# Recognizing the strands and tyrosine loop of primosomal replication protein N

A tyrosine in a loop of primosomal replication protein N, from Gammaproteobacteria, marked the site addressed by an 80-residue minibinder. A strand, a loop and a helix of the binder converged on its ring, while the helix also lay across target strands rich in arginine and lysine. All structures and binding outcomes described here were computational estimates, and none was measured.

Target sequence: MEINQLVLSGIVTEIKGLRYTPAGVPHYSFMLEHRSRQEEAGVAREVLCRIKVEARGQDITSQCENLSASDRVVVTGFLSRASYKDTSATQLVLHAQQLELR

Starting binder: SPLMYDVRYILVDLVTDDGRRYSARVEVLEPMTTDDVVVAAWDVGDKHFGPGAGYDARVRMFDADDRQIDEISWLHPARQ

This is the structural model for those sequences.
Amino acid sequence: MEINQLVLSGIVTEIKGLRYTPAGVPHYSFMLEHRSRQEEAGVAREVLCRIKVEARGQDITSQCENLSASDRVVVTGFLSRASYKDTSATQLVLHAQQLELR
Amino acid sequence: SPLMYDVRYILVDLVTDDGRRYSARVEVLEPMTTDDVVVAAWDVGDKHFGPGAGYDARVRMFDADDRQIDEISWLHPARQ
Repeated sequence: MEINQLVLSGIVTEIKGLRYTPAGVPHYSFMLEHRSRQEEAGVAREVLCRIKVEARGQDITSQCENLSASDRVVVTGFLSRASYKDTSATQLVLHAQQLELR
Repeated sequence: SPLMYDVRYILVDLVTDDGRRYSARVEVLEPMTTDDVVVAAWDVGDKHFGPGAGYDARVRMFDADDRQIDEISWLHPARQ
């Protein structure tokens, strides 16, 4: 069994908010900006990562409904490449399964 | 929603509440669910009209031979 799970903390930016598909499925998306200091090969480094977070379905979107810009969150989910070509290069998307407001 | 393995691109046609129109071709990189198609159309509209704009949408899905496989449409919530 292959493993694909990412736990990432950061601040919420660029909220697209809650929307529903024609079939009535709730969706919520935002950008997560992660900043940290990590150690790699004995050397400290500053890390900046921005990633699109997509929440699909009632369970996870209900956890997103009170988010505001600059809120601090921990998102647990899986990574996938975007299924369609954006104007940018290949983009990874964090598909949220759990969200914790801090 | 099941994955659609034959879709190679989609044509997104948008009309805002005040009558502005925009159309885009979007290339498919991975098999898409219907939800993925809706998200793609939302991204087109958000990028062109800005976040929060209201629009009606028509999305047509095509295979590698330019045959239309499927179509979804929806009205902006204010029109429902």

In the starting model, binder Val26, Leu29, Met32, Ala40 and Asp43 surrounded that tyrosine, Tyr84, and binder Trp42 rested against target Arg19, Tyr20, Thr21 and His27. Each variant was made from the best design so far, the incumbent, and compared with it.

## The helix and the loop before it

With serine in place of Asp35 and phenylalanine in place of Val39, predicted recognition of the target deteriorated. In the binder helix, Asp35 had leaned on target His27, whereas serine only grazed Thr21. Phenylalanine reached target His27, Arg56 and Tyr84, which valine had scarcely met. The added packing did not rescue the pair, and neither substitution could be blamed alone.

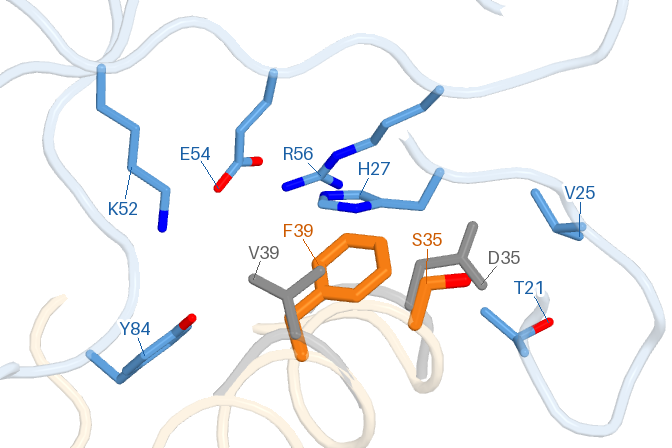
Phenylalanine in place of Val39 and serine in place of Asp35, with old side chains gray, new ones orange, and target residues, including Thr21, His27, Arg56 and Tyr84, blue. These views use one predicted model apiece and draw its polar contacts as dashes; the discussion ignores those that don't recur across predictions.

The verdict on arginine in place of Glu30 and glutamine in place of Val38 was greatly reduced predicted binding. No reliable placement of the binder emerged. Glu30, in the loop, had formed a salt bridge with target Arg81, and Val38 had covered target Thr21 and Pro22. Charge repulsion, a polar group on a largely nonpolar patch, or both may have been responsible.

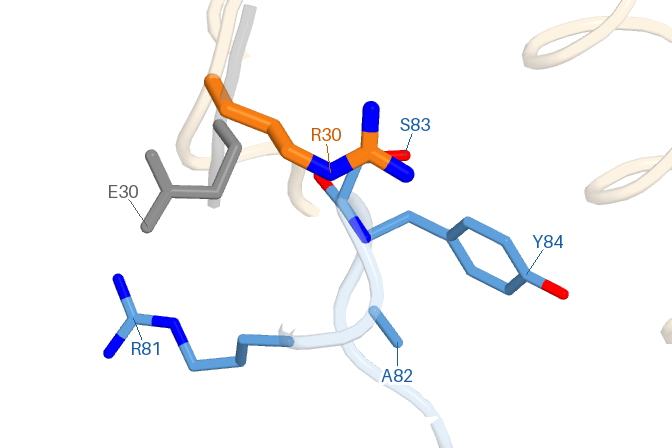
Arginine in place of Glu30, superimposed on the incumbent's pose beside target Arg81 and Ser83.

When aspartate was introduced in place of Val39, modelled binding weakened. A loosely fitting neutral group became a carboxylate near target Glu54, suggesting repulsion. The binder shifted, and although its Asp35 gained a salt bridge to target Arg56, its backbone hydrogen bonds to target Ser83 and Lys85 were lost.

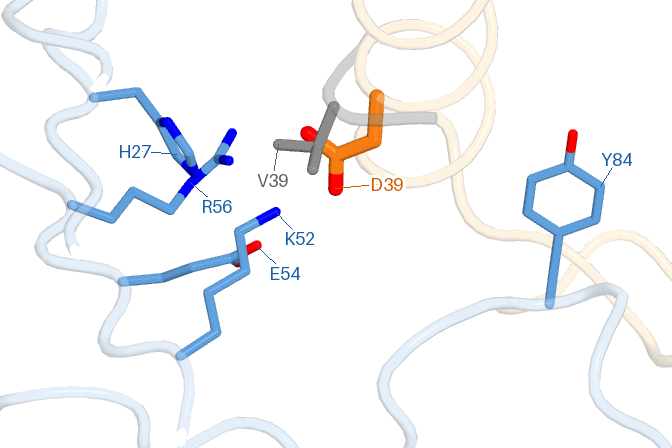
Aspartate in place of Val39, near target His27, Lys52, Glu54 and Arg56.

Put simply, glutamate in place of Lys47 was predicted to leave the binder holding about as before. The lysine had made a salt bridge to target Asp86 and a hydrogen bond to Thr87, while glutamate merely brushed Thr87. Those bonds appeared dispensable, perhaps because water competed for them.

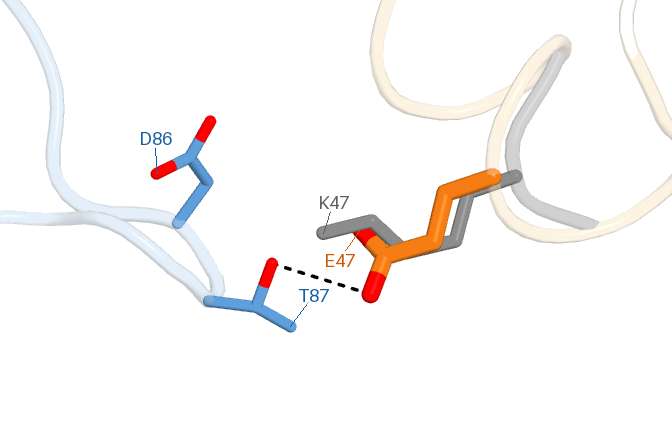
Glutamate in place of Lys47, beside target Asp86 and Thr87.

With asparagine in place of Asp36, computed recognition declined. The similarly sized but neutral amide gave up the salt bridge to target Arg56 and only skimmed Ser83 and Tyr84. Binder Asp35 paired with the arginine instead, apparently an inadequate replacement for a charge at position 36.

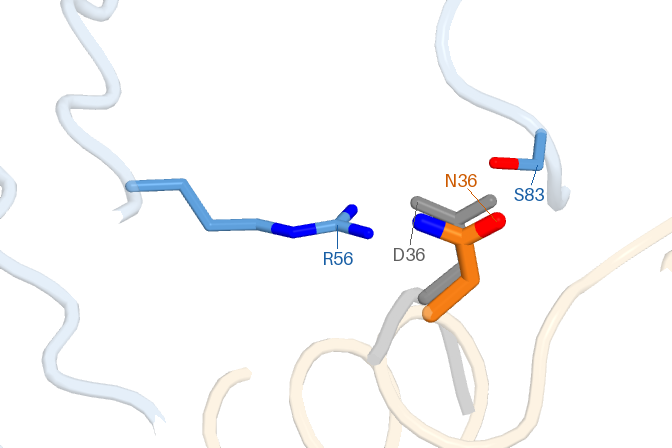
Asparagine in place of Asp36, with target Arg56 and Ser83.

## Around target Tyr84 and His27

For valine in place of Leu29 and tyrosine in place of Asp35, the computed verdict was essentially unchanged binding. Valine kept the backbone hydrogen bond to target Ser83 and the contact with Tyr84, but lay against Ser83 instead of Lys85. Tyrosine spread beyond target His27 to Thr21, Val25 and Arg56, and hydrogen-bonded to the histidine. The effects may have been small or may have cancelled.

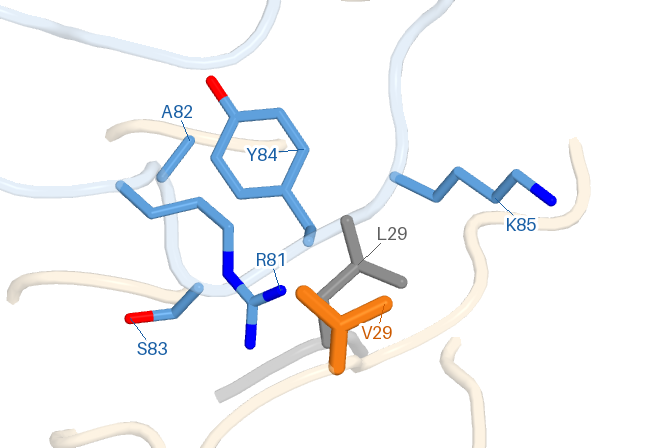
Valine in place of Leu29, along target Ser83, Tyr84 and Lys85.

When tyrosine in place of Leu29 and leucine in place of Asp46 were introduced, predicted binding weakened sharply, leaving no dependable model of the complex. Leucine could not reproduce the salt bridges from Asp46 to target Lys16 and Arg19, and tyrosine may have crowded the target loop where Leu29 had fitted. The two causes could not be separated.

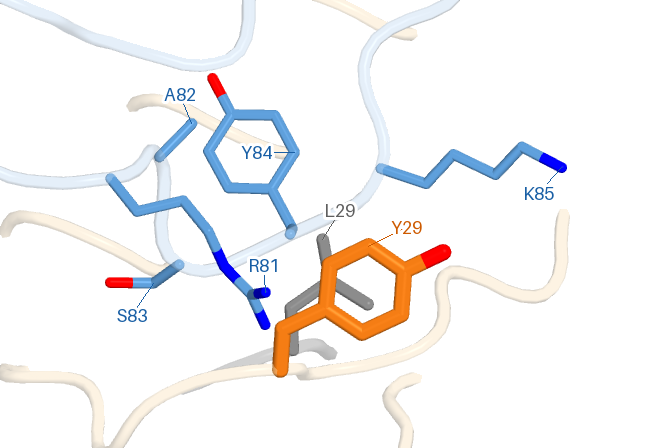
Tyrosine in place of Leu29, with the target stretch from Arg81 to Lys85.

In short, leucine in place of Val26 and tyrosine in place of Asp35 were predicted to tighten the binder's hold, and this variant replaced the starting design as incumbent. Leucine, on the binder's second strand, kept the contact with target Tyr84 using a larger nonpolar group. Tyrosine again covered target Thr21, Val25, His27 and Arg56 and hydrogen-bonded to His27, against which binder Val39 also settled. Since the same tyrosine had brought no net gain alongside Val29, either Leu26 mattered here or Val29 had masked a benefit.

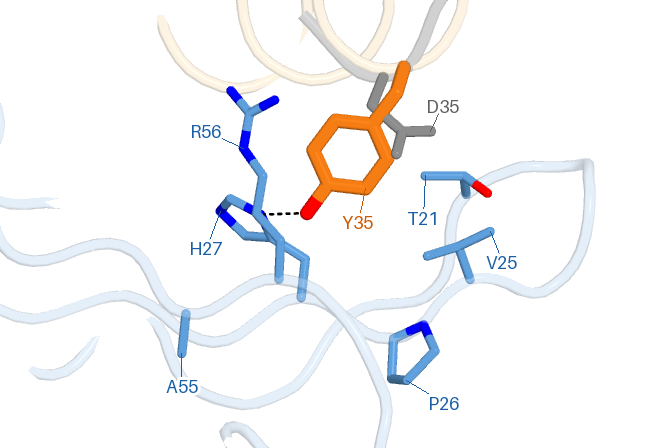
Tyrosine in place of Asp35, among target Thr21, Val25, His27 and Arg56.

## The basic patch at target Lys16 and Arg19

With alanine in place of Val28 and valine in place of Pro51, predicted recognition continued much as before. Position 28 hardly met the target with either side chain. In a binder loop, Val51 traded proline's backbone hydrogen bond to target Arg19 for packing against Lys16, while the salt bridge from binder Asp36 to target Arg56 disappeared. The pair was not retained.

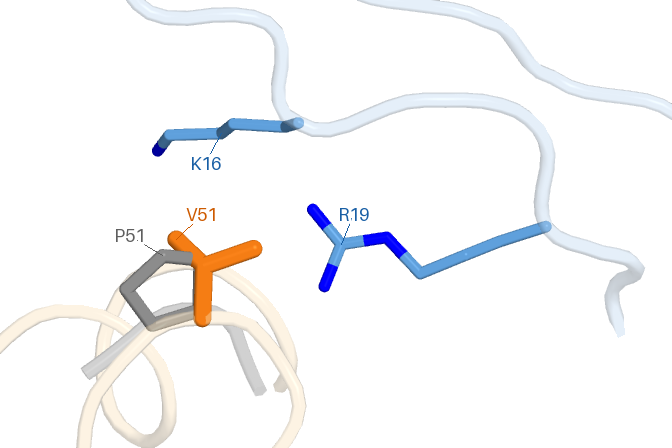
Valine in place of Pro51, near target Lys16 and Arg19.

The verdict on serine in place of Thr33 and glutamate in place of His76 was improved predicted binding, and both were carried forward. Position 33 had no consistent target contact before or after. On the binder's fourth strand, His76 had rested against target Arg19, and glutamate formed a salt bridge with it. Charge complementarity was the likelier explanation, although no variant isolated it.

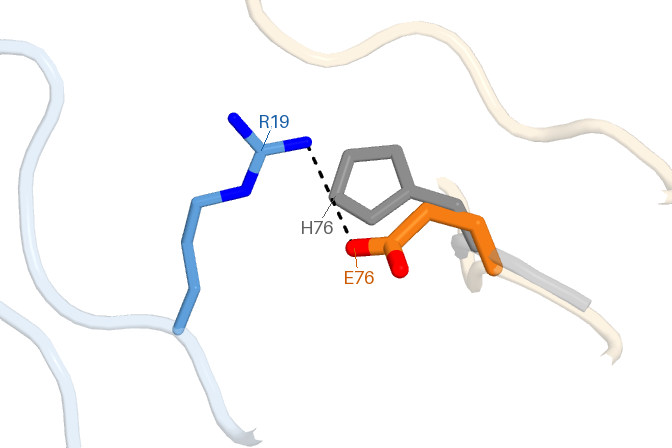
Glutamate in place of His76, beside target Arg19.

## Target Arg81 and the middle of the binder helix

When phenylalanine in place of Glu30 and aspartate in place of Val39 were introduced into the incumbent, modelled binding weakened. Phenylalanine lay along target Arg81, Ala82 and Ser83 and preserved the backbone hydrogen bond to Ser83, but forfeited the salt bridge. Asp39 exchanged valine's packing on target His27 for pairing with Arg56, yet again sat near Glu54, consistent with the repulsion suspected earlier.

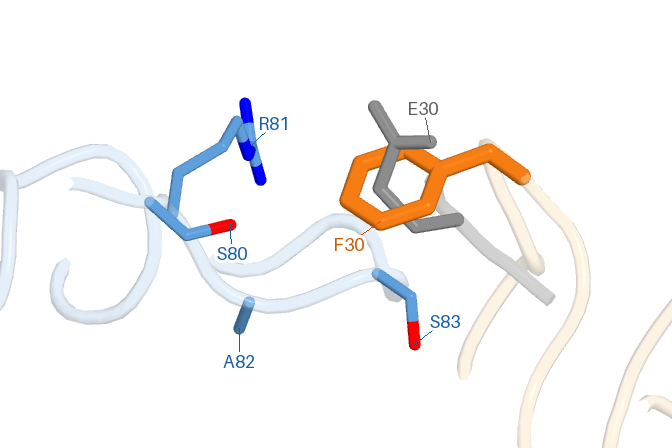
Phenylalanine in place of Glu30, alongside target Arg81, Ala82 and Ser83.

Put simply, glutamine in place of Glu30 and valine in place of Trp42 were predicted to loosen the binder's hold greatly. Glutamine offered hydrogen bonds to target Ser80 and the Arg81 backbone instead of a salt bridge. Valine reached only target Arg19, leaving the Tyr20, Thr21 and His27 surface that the indole had covered. Binder Tyr35, Asp36 and Asp43 also lost interactions, suggesting that tryptophan helped seat the whole helix, though the missing charge may have contributed.

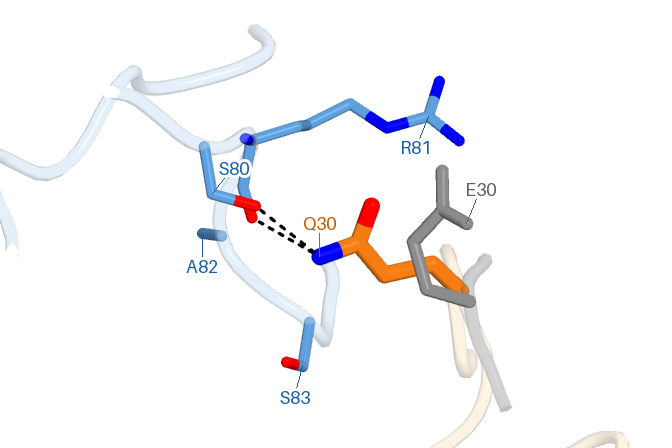
Glutamine in place of Glu30, with target Ser80, Arg81 and Ser83.

With phenylalanine in place of Tyr35 and lysine in place of Asp43, computed recognition deteriorated severely, and the binder could not be placed with confidence. Phenylalanine lacked the hydroxyl for hydrogen bonding to target His27. Asp43 had bridged to target Lys52 and hydrogen-bonded to Tyr84, so a positive charge there was plausibly the greater disturbance.

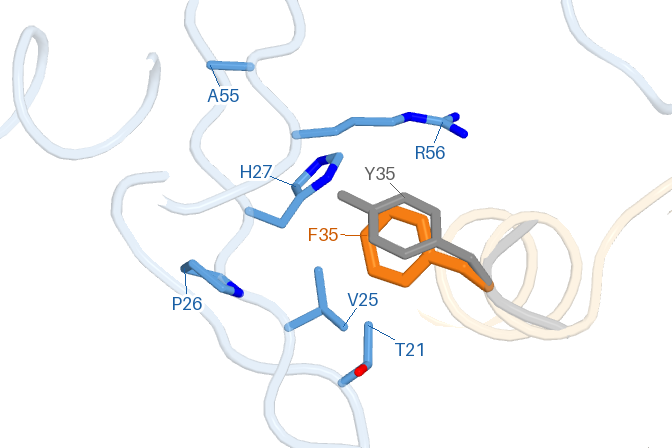
Phenylalanine in place of Tyr35, superimposed on the incumbent's pose near target Thr21, Val25, His27 and Arg56.

## The flanks of the interface

For valine in place of Pro51 alone, the computed verdict was improved binding, and the variant became the incumbent. Proline had by then no steady target contact, whereas valine packed against target Lys16, probably along its hydrocarbon stem. Binder Asp43 gained a salt bridge to that lysine, although binder Glu76 lost its bridge to target Arg19. The earlier neutral result with Val51 may have reflected the accompanying Ala28 or the different background.

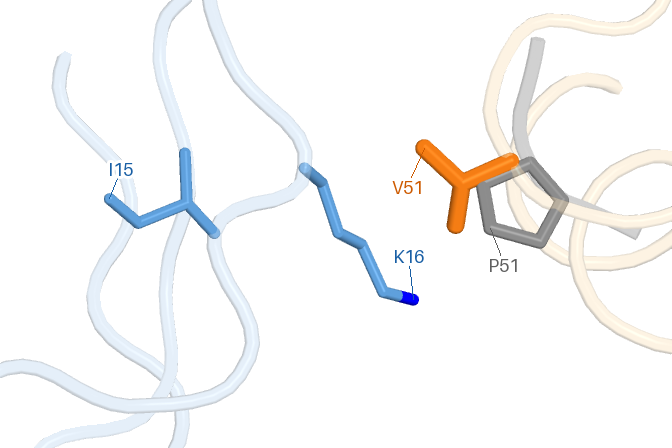
Valine in place of Pro51, next to target Ile15 and Lys16.

When alanine in place of Val28 and aspartate in place of Tyr35 were introduced, predicted binding was left essentially unchanged, and the incumbent stood. Position 28 remained marginal. Aspartate surrendered the ring's broad coverage but still touched and hydrogen-bonded to target His27, a further reason not to credit Tyr35 alone for the earlier gain.

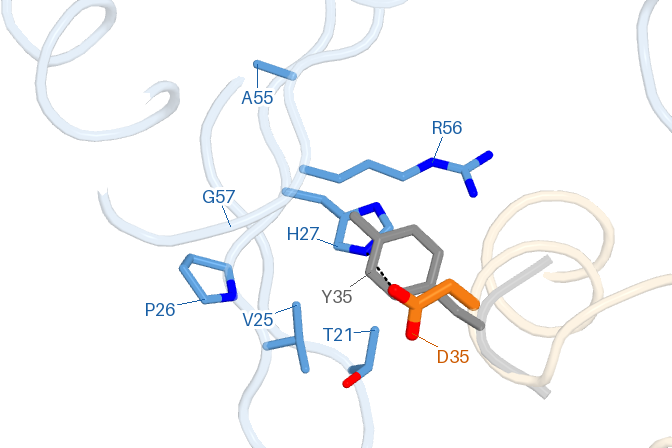
Aspartate in place of Tyr35, among target Thr21, Val25, His27 and Arg56.

In short, isoleucine in place of Leu29 and arginine in place of Glu76 were predicted to make the binder hold far less tightly. Isoleucine kept the backbone hydrogen bonds and most of leucine's packing, but lost target Lys85. Glu76 had only grazed target Arg19, and arginine brought a like charge close to it. Repulsion was a reasonable inference, though a cost from branching near the backbone at position 29 could not be excluded.

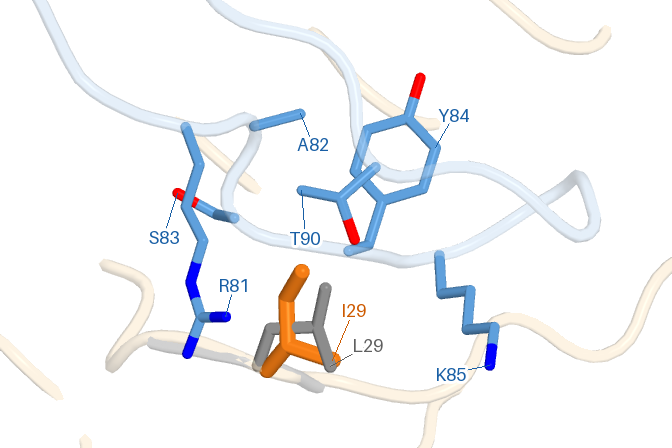
Isoleucine in place of Leu29, with target Arg81, Ser83, Tyr84 and Lys85.

## The interface as a whole

The best design carried leucine in place of Val26, serine in place of Thr33, tyrosine in place of Asp35, valine in place of Pro51 and glutamate in place of His76. Its interface was modelled with confidence, and its predicted binding was far better than that of the start.

Final binder: SPLMYDVRYILVDLVTDDGRRYSARLEVLEPMSTYDVVVAAWDVGDKHFGVGAGYDARVRMFDADDRQIDEISWLEPARQ

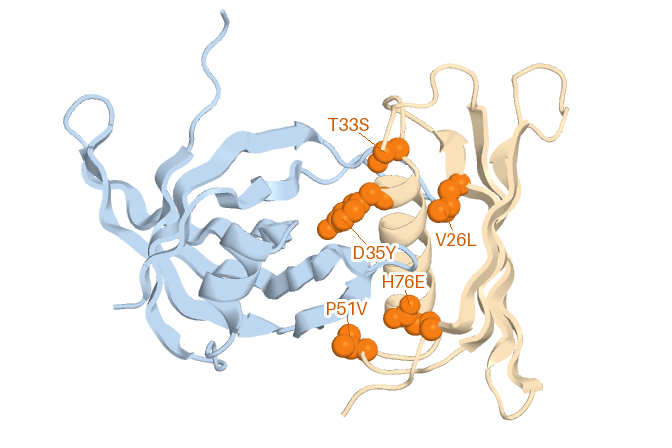
The whole final complex, with the target pale blue, the binder pale orange and side chains that differ from the start as orange spheres.

The predictions favored a binder that gripped the target's Tyr84 loop through backbone hydrogen bonds from positions 27, 29 and 30, supported by leucines at 26 and 29. Across the target's strands, they favored the broad ring of binder Trp42 and compact nonpolar side chains at 38, 39 and 51. Binder position 35 accepted either tyrosine or aspartate against target His27, and positions 28 and 47 appeared tolerant.

They also favored acidic binder residues opposite the target's basic ones: Glu30 at Arg81, Asp36 at Arg56, Asp43 at Lys52, Asp46 at Lys16 and Arg19, and Glu76 near Arg19. Of these, only Asp36 was tested alone. The changes to avoid, judged mostly from paired substitutions, were positive charge at binder positions 30, 43 or 76, loss of the acids at 30, 36 or 46, and a small residue at 42. The preference for acids did not extend to position 39, where the target presented its own carboxylate, Glu54.